# Substitutions in a minibinder for a PPOX class enzyme

The surface this minibinder covers is made of helices, a short stretch of strand and adjoining loops, with charged side chains set among nonpolar ones. It belongs to a PPOX class probable F420-dependent enzyme from Solirubrobacter pauli, shown here as a sequence that may be just one domain.

Target sequence: MPIVQRLSELPAWGAELLETAPVAHLALLDEGGHPRVQPVTFALLADTLVTAIDAKPKQATPARIKRLQQDPRATLTVDRYADDWTRLAWVQVLATATVGELGDAARTALQAKYPQYATTPLTGPLITLSPLRVLCWRASG

Starting binder, 85 residues: GSLLGLSDAELKKAARRFVARVFRKTAAEKLISSFGKFLDYVLNGGKTDFDPSEVKPDLDDPAQREAYEEYLRFAADFEAWKAAQ

This is the structural model for those sequences.
Amino acid sequence: MPIVQRLSELPAWGAELLETAPVAHLALLDEGGHPRVQPVTFALLADTLVTAIDAKPKQATPARIKRLQQDPRATLTVDRYADDWTRLAWVQVLATATVGELGDAARTALQAKYPQYATTPLTGPLITLSPLRVLCWRASG
Amino acid sequence: GSLLGLSDAELKKAARRFVARVFRKTAAEKLISSFGKFLDYVLNGGKTDFDPSEVKPDLDDPAQREAYEEYLRFAADFEAWKAAQ
């Protein structure tokens, strides 16, 4: 099972899985240290992964923001499931996450991957995952 | 690779995959914006205005050079696909 430190070092099939997977699962630690996992949309941007929180004005701080403020460790996974198990694959990205404003490059990357953002607001804030370690595996070798 | 023979839906899927691949290489804002405009051009079947001279990579940056070379190849394949329609 390959282990790399940067997304650019992934084998082509692992990079393609990140490029095309429509859903990733983002794991964060809550205040008690319990893992919390939620599905997210995401895009690649250079050697980072970006995902937006759709925070509304005058709403309470989203839970994911609060968790990242307490512990910036985050893990993102994508996978391919098929009933033909020889086609199984996954990528796991262990990262440090930061929260910031949704900039133009991240907006463009998300809008390019998800045509749904043409009619669904994309406001932020943005979570940026900076990889520390990337693991990938596929059944076909 | 070659886009000839792809349906409209298959072409659009290939274009989005191409853009995701080049966005993985660089976060340079002007280049990202140009690739977004190029994607829009492809998704509209090449019927909207797109000025290739506005794609201006920093060729001294290897990541931008590689992304630009991939763009040139895809753009040529798209024009061939468009001409075959």

Nothing here is measured in a lab: all structures and outcomes are computed predictions. Each step changes the parent sequence, the best binder so far, and is compared with it. The starting binder has no reliably predicted placement on the target.

## 1. R17L

Binder Arg17, in the first helix, has no assignable contacts yet. What does trading its charge for leucine do?

Predicted affinity is essentially unchanged, and the starting sequence stays. The binder's placement remains uncertain.

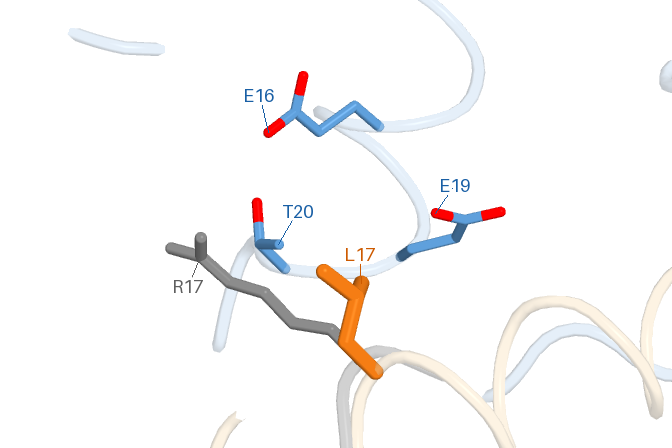
R17L near target Glu16, Glu19 and Thr20, with the old side chain gray, the new one orange and target residues blue. Dashes in these pictures mark polar contacts in a single prediction; the text counts only contacts that most of the models share.

## 2. A20Q

Binder Ala20, in the same helix, also lacks assignable contacts. How does a longer, polar glutamine fare?

Predicted affinity increases, making this the parent sequence. The binder now docks confidently, with Gln20 against target Glu19 and Lys113. Glutamine probably spans a gap that alanine cannot.

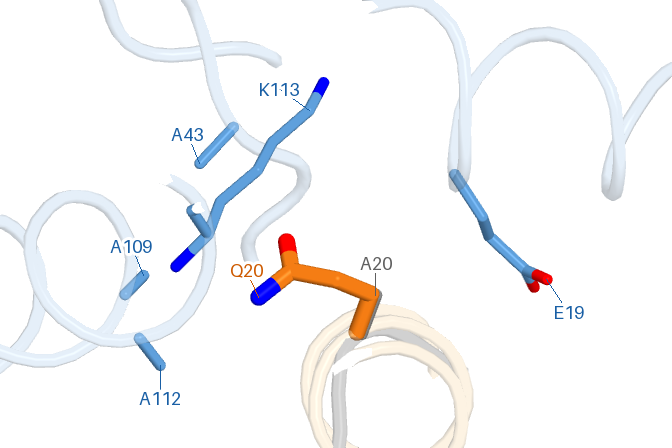
A20Q with target Glu19, Ala112 and Lys113.

## 3. K25I, T26S and L39R

Binder Lys25 grazes target Ala46, Thr26 in the following loop brushes target Leu45 and Ala46, and Leu39 in the second helix rests on target Ala112. What happens when all three change?

The variant badly underperforms in silico and is dropped. Confident docking is lost. A charged arginine may suit alanine's methyl group poorly, but no substitution is isolated.

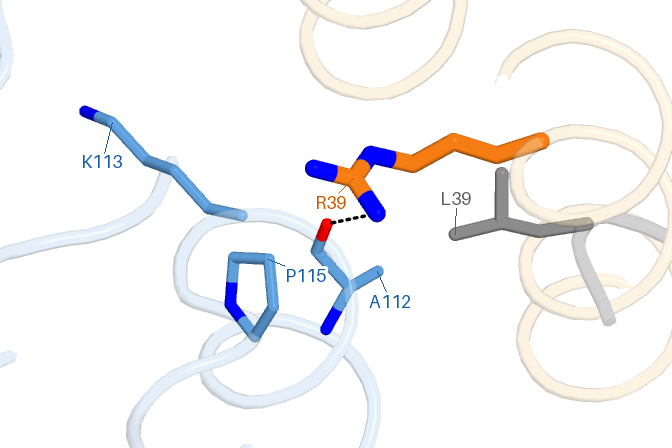
L39R with target Ala112, Lys113 and Pro115.

## 4. A28D

Binder Ala28, in a loop, makes no lasting target contact. What is the effect of aspartate here?

The calculation favors it, and it joins the parent sequence. Asp28 makes no lasting contact either, but binder Glu29 no longer sits close to the like charge of target Asp104. The benefit may come from easing that repulsion.

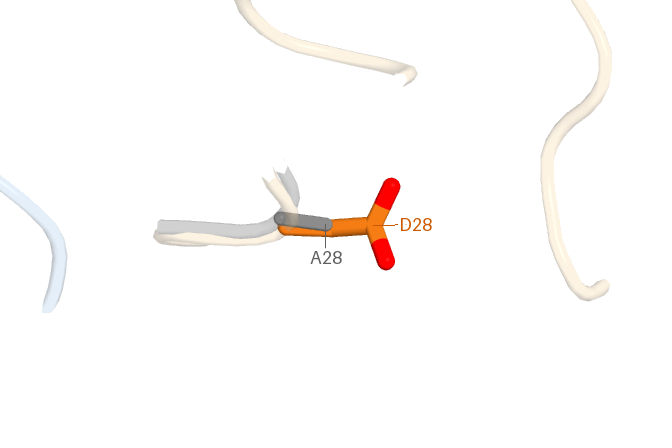
A28D, with no target residue close enough to draw.

## 5. P52Q

Binder Pro52 is a loop residue with no steady target contact. Does a more flexible glutamine matter?

Predicted binding holds level, so the parent sequence stands. Gln52 also stays off the target, which probably explains the indifference.

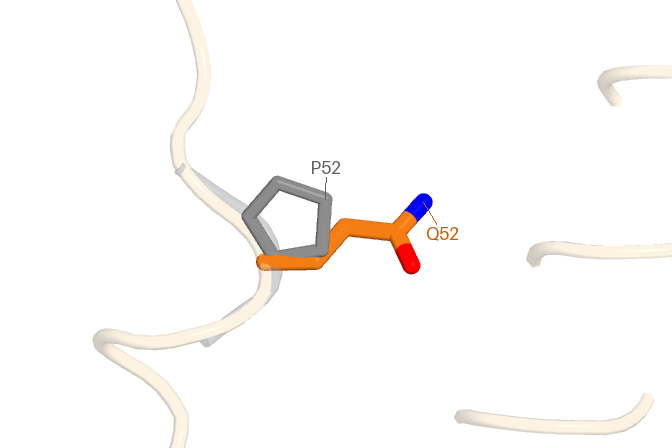
P52Q, with no target residue near enough to show.

## 6. R24K, A27Q and I32L

Binder Arg24, in the first helix, lies against target Ala15 and Leu44 and forms a salt bridge with target Glu19. Binder Ala27 touches target Leu45, while Ile32 in the second helix covers target Leu45, Ala105 and Thr108. How do these substitutions fare together?

Predicted affinity decreases, and none is kept. Lys24 preserves the salt bridge but leaves target Ala15 and Leu44, and Leu32 only skims target Leu45 and Ala105. Gln27 adds target Ala46, and contacts shift along the first helix. Looser nonpolar packing is a plausible cause, though the blame cannot be divided.

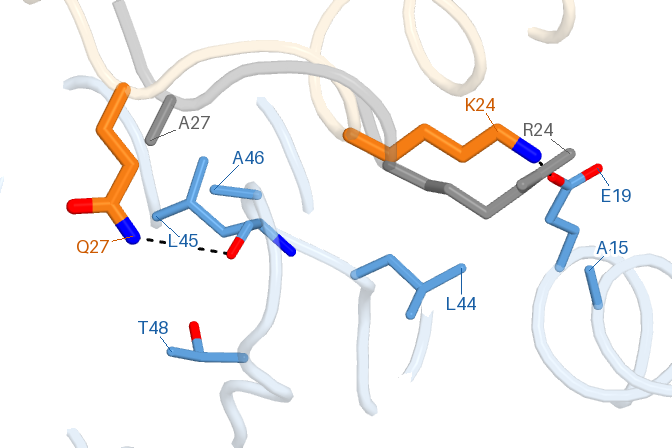
R24K and A27Q with target Ala15, Glu19, Leu44, Leu45 and Ala46.

## 7. L39F

Binder Leu39 rests on target Ala112. What does an aromatic ring do in its place?

It is predicted to diminish binding sharply, and leucine stays. The binder loses its reliable placement. Phenylalanine is still nonpolar, so this spot probably demands a particular shape as well.

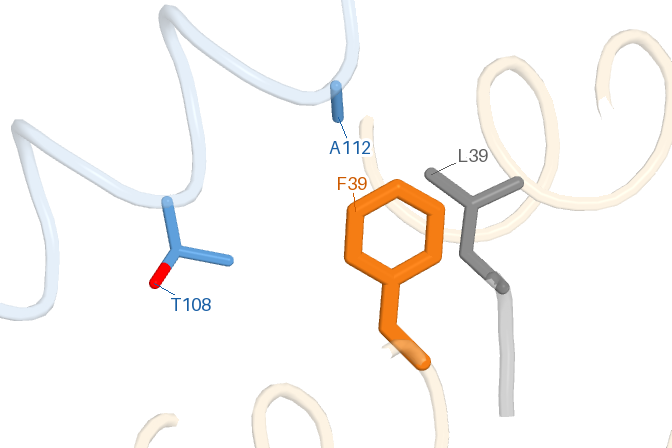
L39F with target Thr108 and Ala112.

## 8. K25L and I32V

Binder Lys25 just reaches target Ala46, and Ile32 sits on target Leu45, Ala105 and Thr108. What follows from removing the charge of one and shortening the other?

The pair outperforms the parent sequence in silico and is carried forward. Leu25 still only grazes target Ala46, while Val32 keeps target Ala105 and Thr108. These contacts do not explain the gain, and neither substitution can take sole credit.

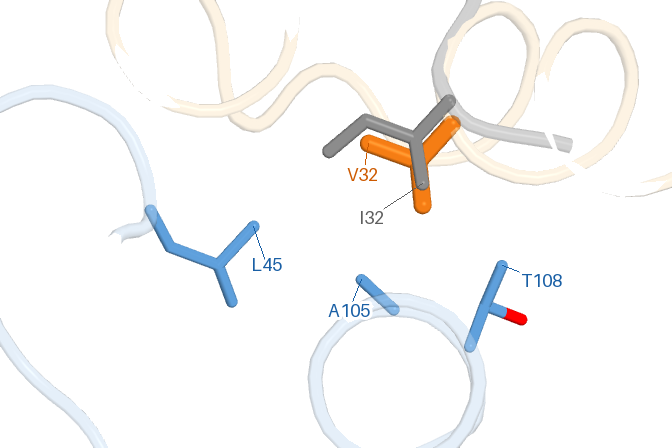
I32V with target Leu45, Ala105 and Thr108.

## 9. F23D, L25M and L39V

Binder Phe23, in the first helix, lies on target Thr108 and Ala109 and shares a backbone-to-backbone hydrogen bond with target Ala46. Binder Leu25 brushes target Ala46, and Leu39 meets target Ala112. How does replacing all three turn out?

The calculation strongly disfavors the set, which is discarded. No dependable docking remains. Aspartate puts charge where a ring packed, and valine shortens the reach toward target Ala112; either could be responsible.

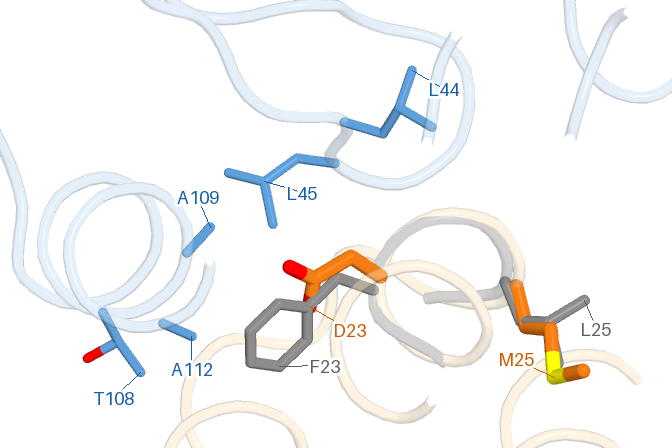
F23D and L25M, laid onto the earlier design's pose, with target Leu44, Leu45, Thr108, Ala109 and Ala112.

## 10. V19F

Binder Val19, in the first helix, makes only glancing contact with target Ala112. What comes of enlarging it?

The substitution is predicted to boost binding and enters the parent sequence. Phe19 itself has no steady target contact. However, binder Glu29 gains hydrogen bonds to the backbone of target Asp104 and Ala105, and binder Arg24 shifts its packing from target Ala15 to Glu19. The ring may act indirectly, adjusting how the helices sit.

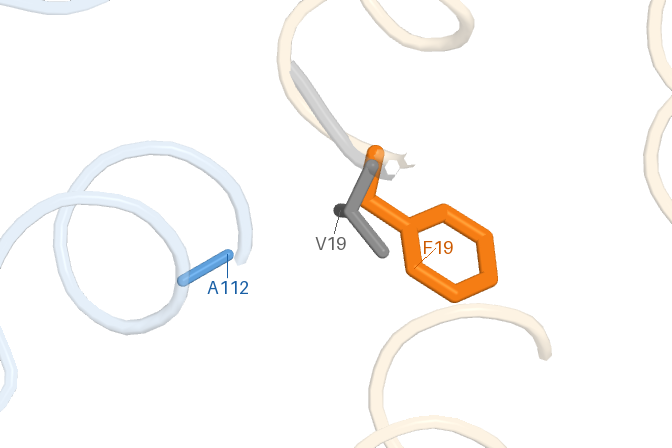
V19F with target Ala112.

## 11. V32T

Binder Val32 now touches target Leu45 as well as Ala105 and Thr108. How does threonine, similar in shape but polar, compare?

Predicted affinity decreases steeply, so valine remains. Thr32 keeps target Ala105 and Thr108 but loses Leu45, and binder Arg24 shifts back toward target Ala15. Burying a hydroxyl in this largely nonpolar patch is probably costly.

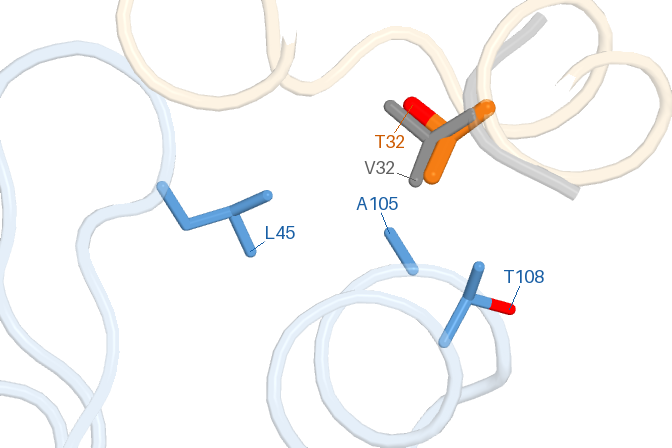
V32T with target Leu45, Ala105 and Thr108.

## 12. R16Y and T26V

Binder Arg16, in the first helix, hydrogen-bonds to the backbone of target Gln111 and Ala112 and leans on target Pro115. Binder Thr26 lightly touches target Leu45 and Ala46. What do tyrosine and valine do here?

This variant underperforms by a wide margin in silico and is set aside. Its placement becomes uncertain. Tyrosine cannot match arginine's several hydrogen-bond donors, a likely cost, although T26V may contribute.

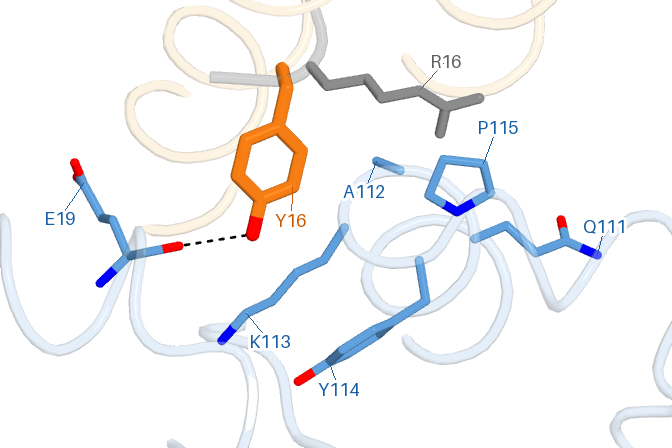
R16Y with target Gln111, Ala112 and Pro115.

## 13. R24A

Binder Arg24 lies against target Leu44 and Glu19, forming a salt bridge with the latter. What does trimming it to alanine do?

The change is predicted to diminish binding, and arginine is retained. Ala24 still touches target Leu44, but the salt bridge goes, as does binder Val32's contact with target Leu45. Since lysine kept the bridge in a variant that also lost ground, arginine may offer packing as well as charge.

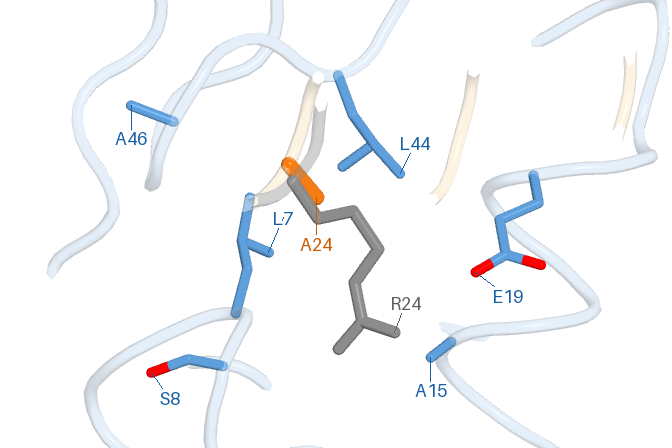
R24A with target Ala15, Glu19 and Leu44.

## 14. A9E, R21A and D49P

Binder Ala9 in the first helix and Asp49 in a loop have no steady target contacts, and Arg21 just grazes target Glu19. What is the combined effect of replacing them?

Predicted affinity increases, and all three enter the parent sequence. Glu9 and Pro49 stay off the target, and Ala21 hardly touches it, but binder Arg17 gains packing and a salt bridge with target Glu19. Removing a neighboring arginine may allow this, though R21A is not tested alone.

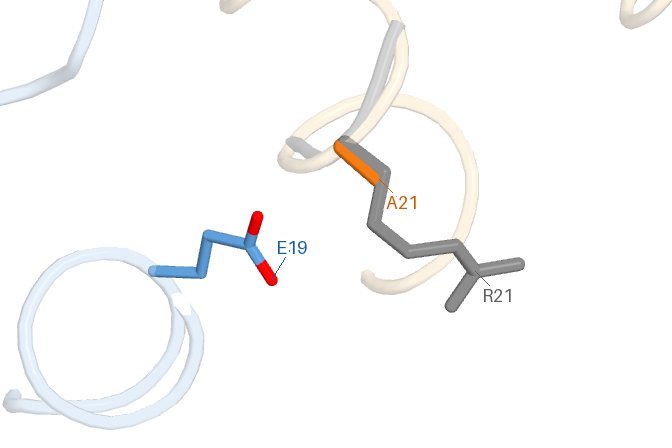
R21A with target Glu19.

## 15. F23Q, R24L and E29R

Binder Phe23 covers target Thr108, Ala109 and Ala112 and hydrogen-bonds to target Ala46 through the backbone. Binder Arg24 engages target Glu19 and Leu44, and Glu29 in the second helix bonds to the backbone of target Asp104 and Ala105. How does this trio of substitutions fare?

It is heavily disfavored by the calculation and is not kept. Confident docking disappears. The ring, a salt-bridging charge and a hydrogen-bond acceptor go together, so their separate costs are unknown.

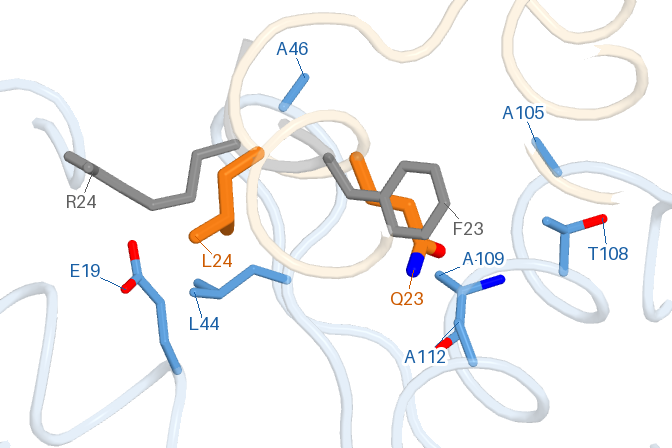
F23Q and R24L, laid onto the earlier design's pose, with target Glu19, Leu44, Ala46, Thr108, Ala109 and Ala112.

## 16. A27G

Binder Ala27, in the loop, rests on target Leu45. Does removing its methyl group matter?

Predicted affinity stays about the same, and the parent sequence is unchanged. Gly27 skims target Leu45, Ala46 and Ala105, while binder Arg24 loses some packing on target Glu19. The methyl group apparently contributes little.

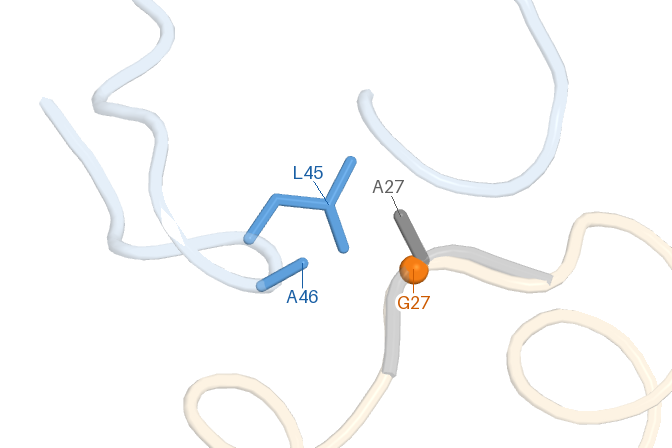
A27G with target Leu45 and Ala46.

## What this target wants from a binder

The best design comes from step 14 and carries A9E, V19F, A20Q, R21A, K25L, A28D, I32V and D49P. It far outperforms the start in silico and has a confidently predicted interface.

Final sequence: GSLLGLSDEELKKAARRFFQAVFRLTADEKLVSSFGKFLDYVLNGGKTPFDPSEVKPDLDDPAQREAYEEYLRFAADFEAWKAAQ

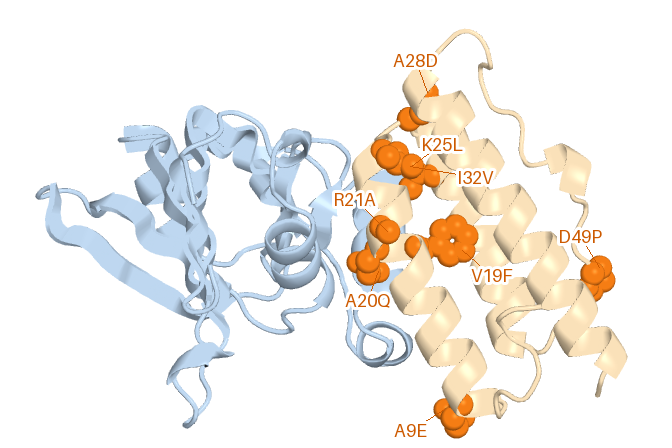
The final complex, with the target pale blue, the binder pale orange and side chains that differ from the start as orange spheres.

The predictions favor well-fitted nonpolar side chains against target Leu45, Ala105, Thr108, Ala109 and Ala112, supplied by binder Phe23, Val32 and Leu39. Around target Glu19, they favor long polar or positive side chains: binder Gln20, which also reaches target Lys113, and the salt-bridging Arg17 and Arg24. The target's backbone offers further anchors, at Gln111 and Ala112 for a donor such as binder Arg16, and at Asp104 and Ala105 for an acceptor such as binder Glu29.

The calculation argues against a hydroxyl at binder position 32, an aromatic ring at 39 and truncation at 24. Replacing binder Arg16, Phe23 or Glu29 also looks risky, though each is changed only alongside other residues. Binder positions 27 and 52 tolerate glycine and glutamine respectively, while Phe19 and Asp28 suggest that residues without steady target contact can still improve predicted binding.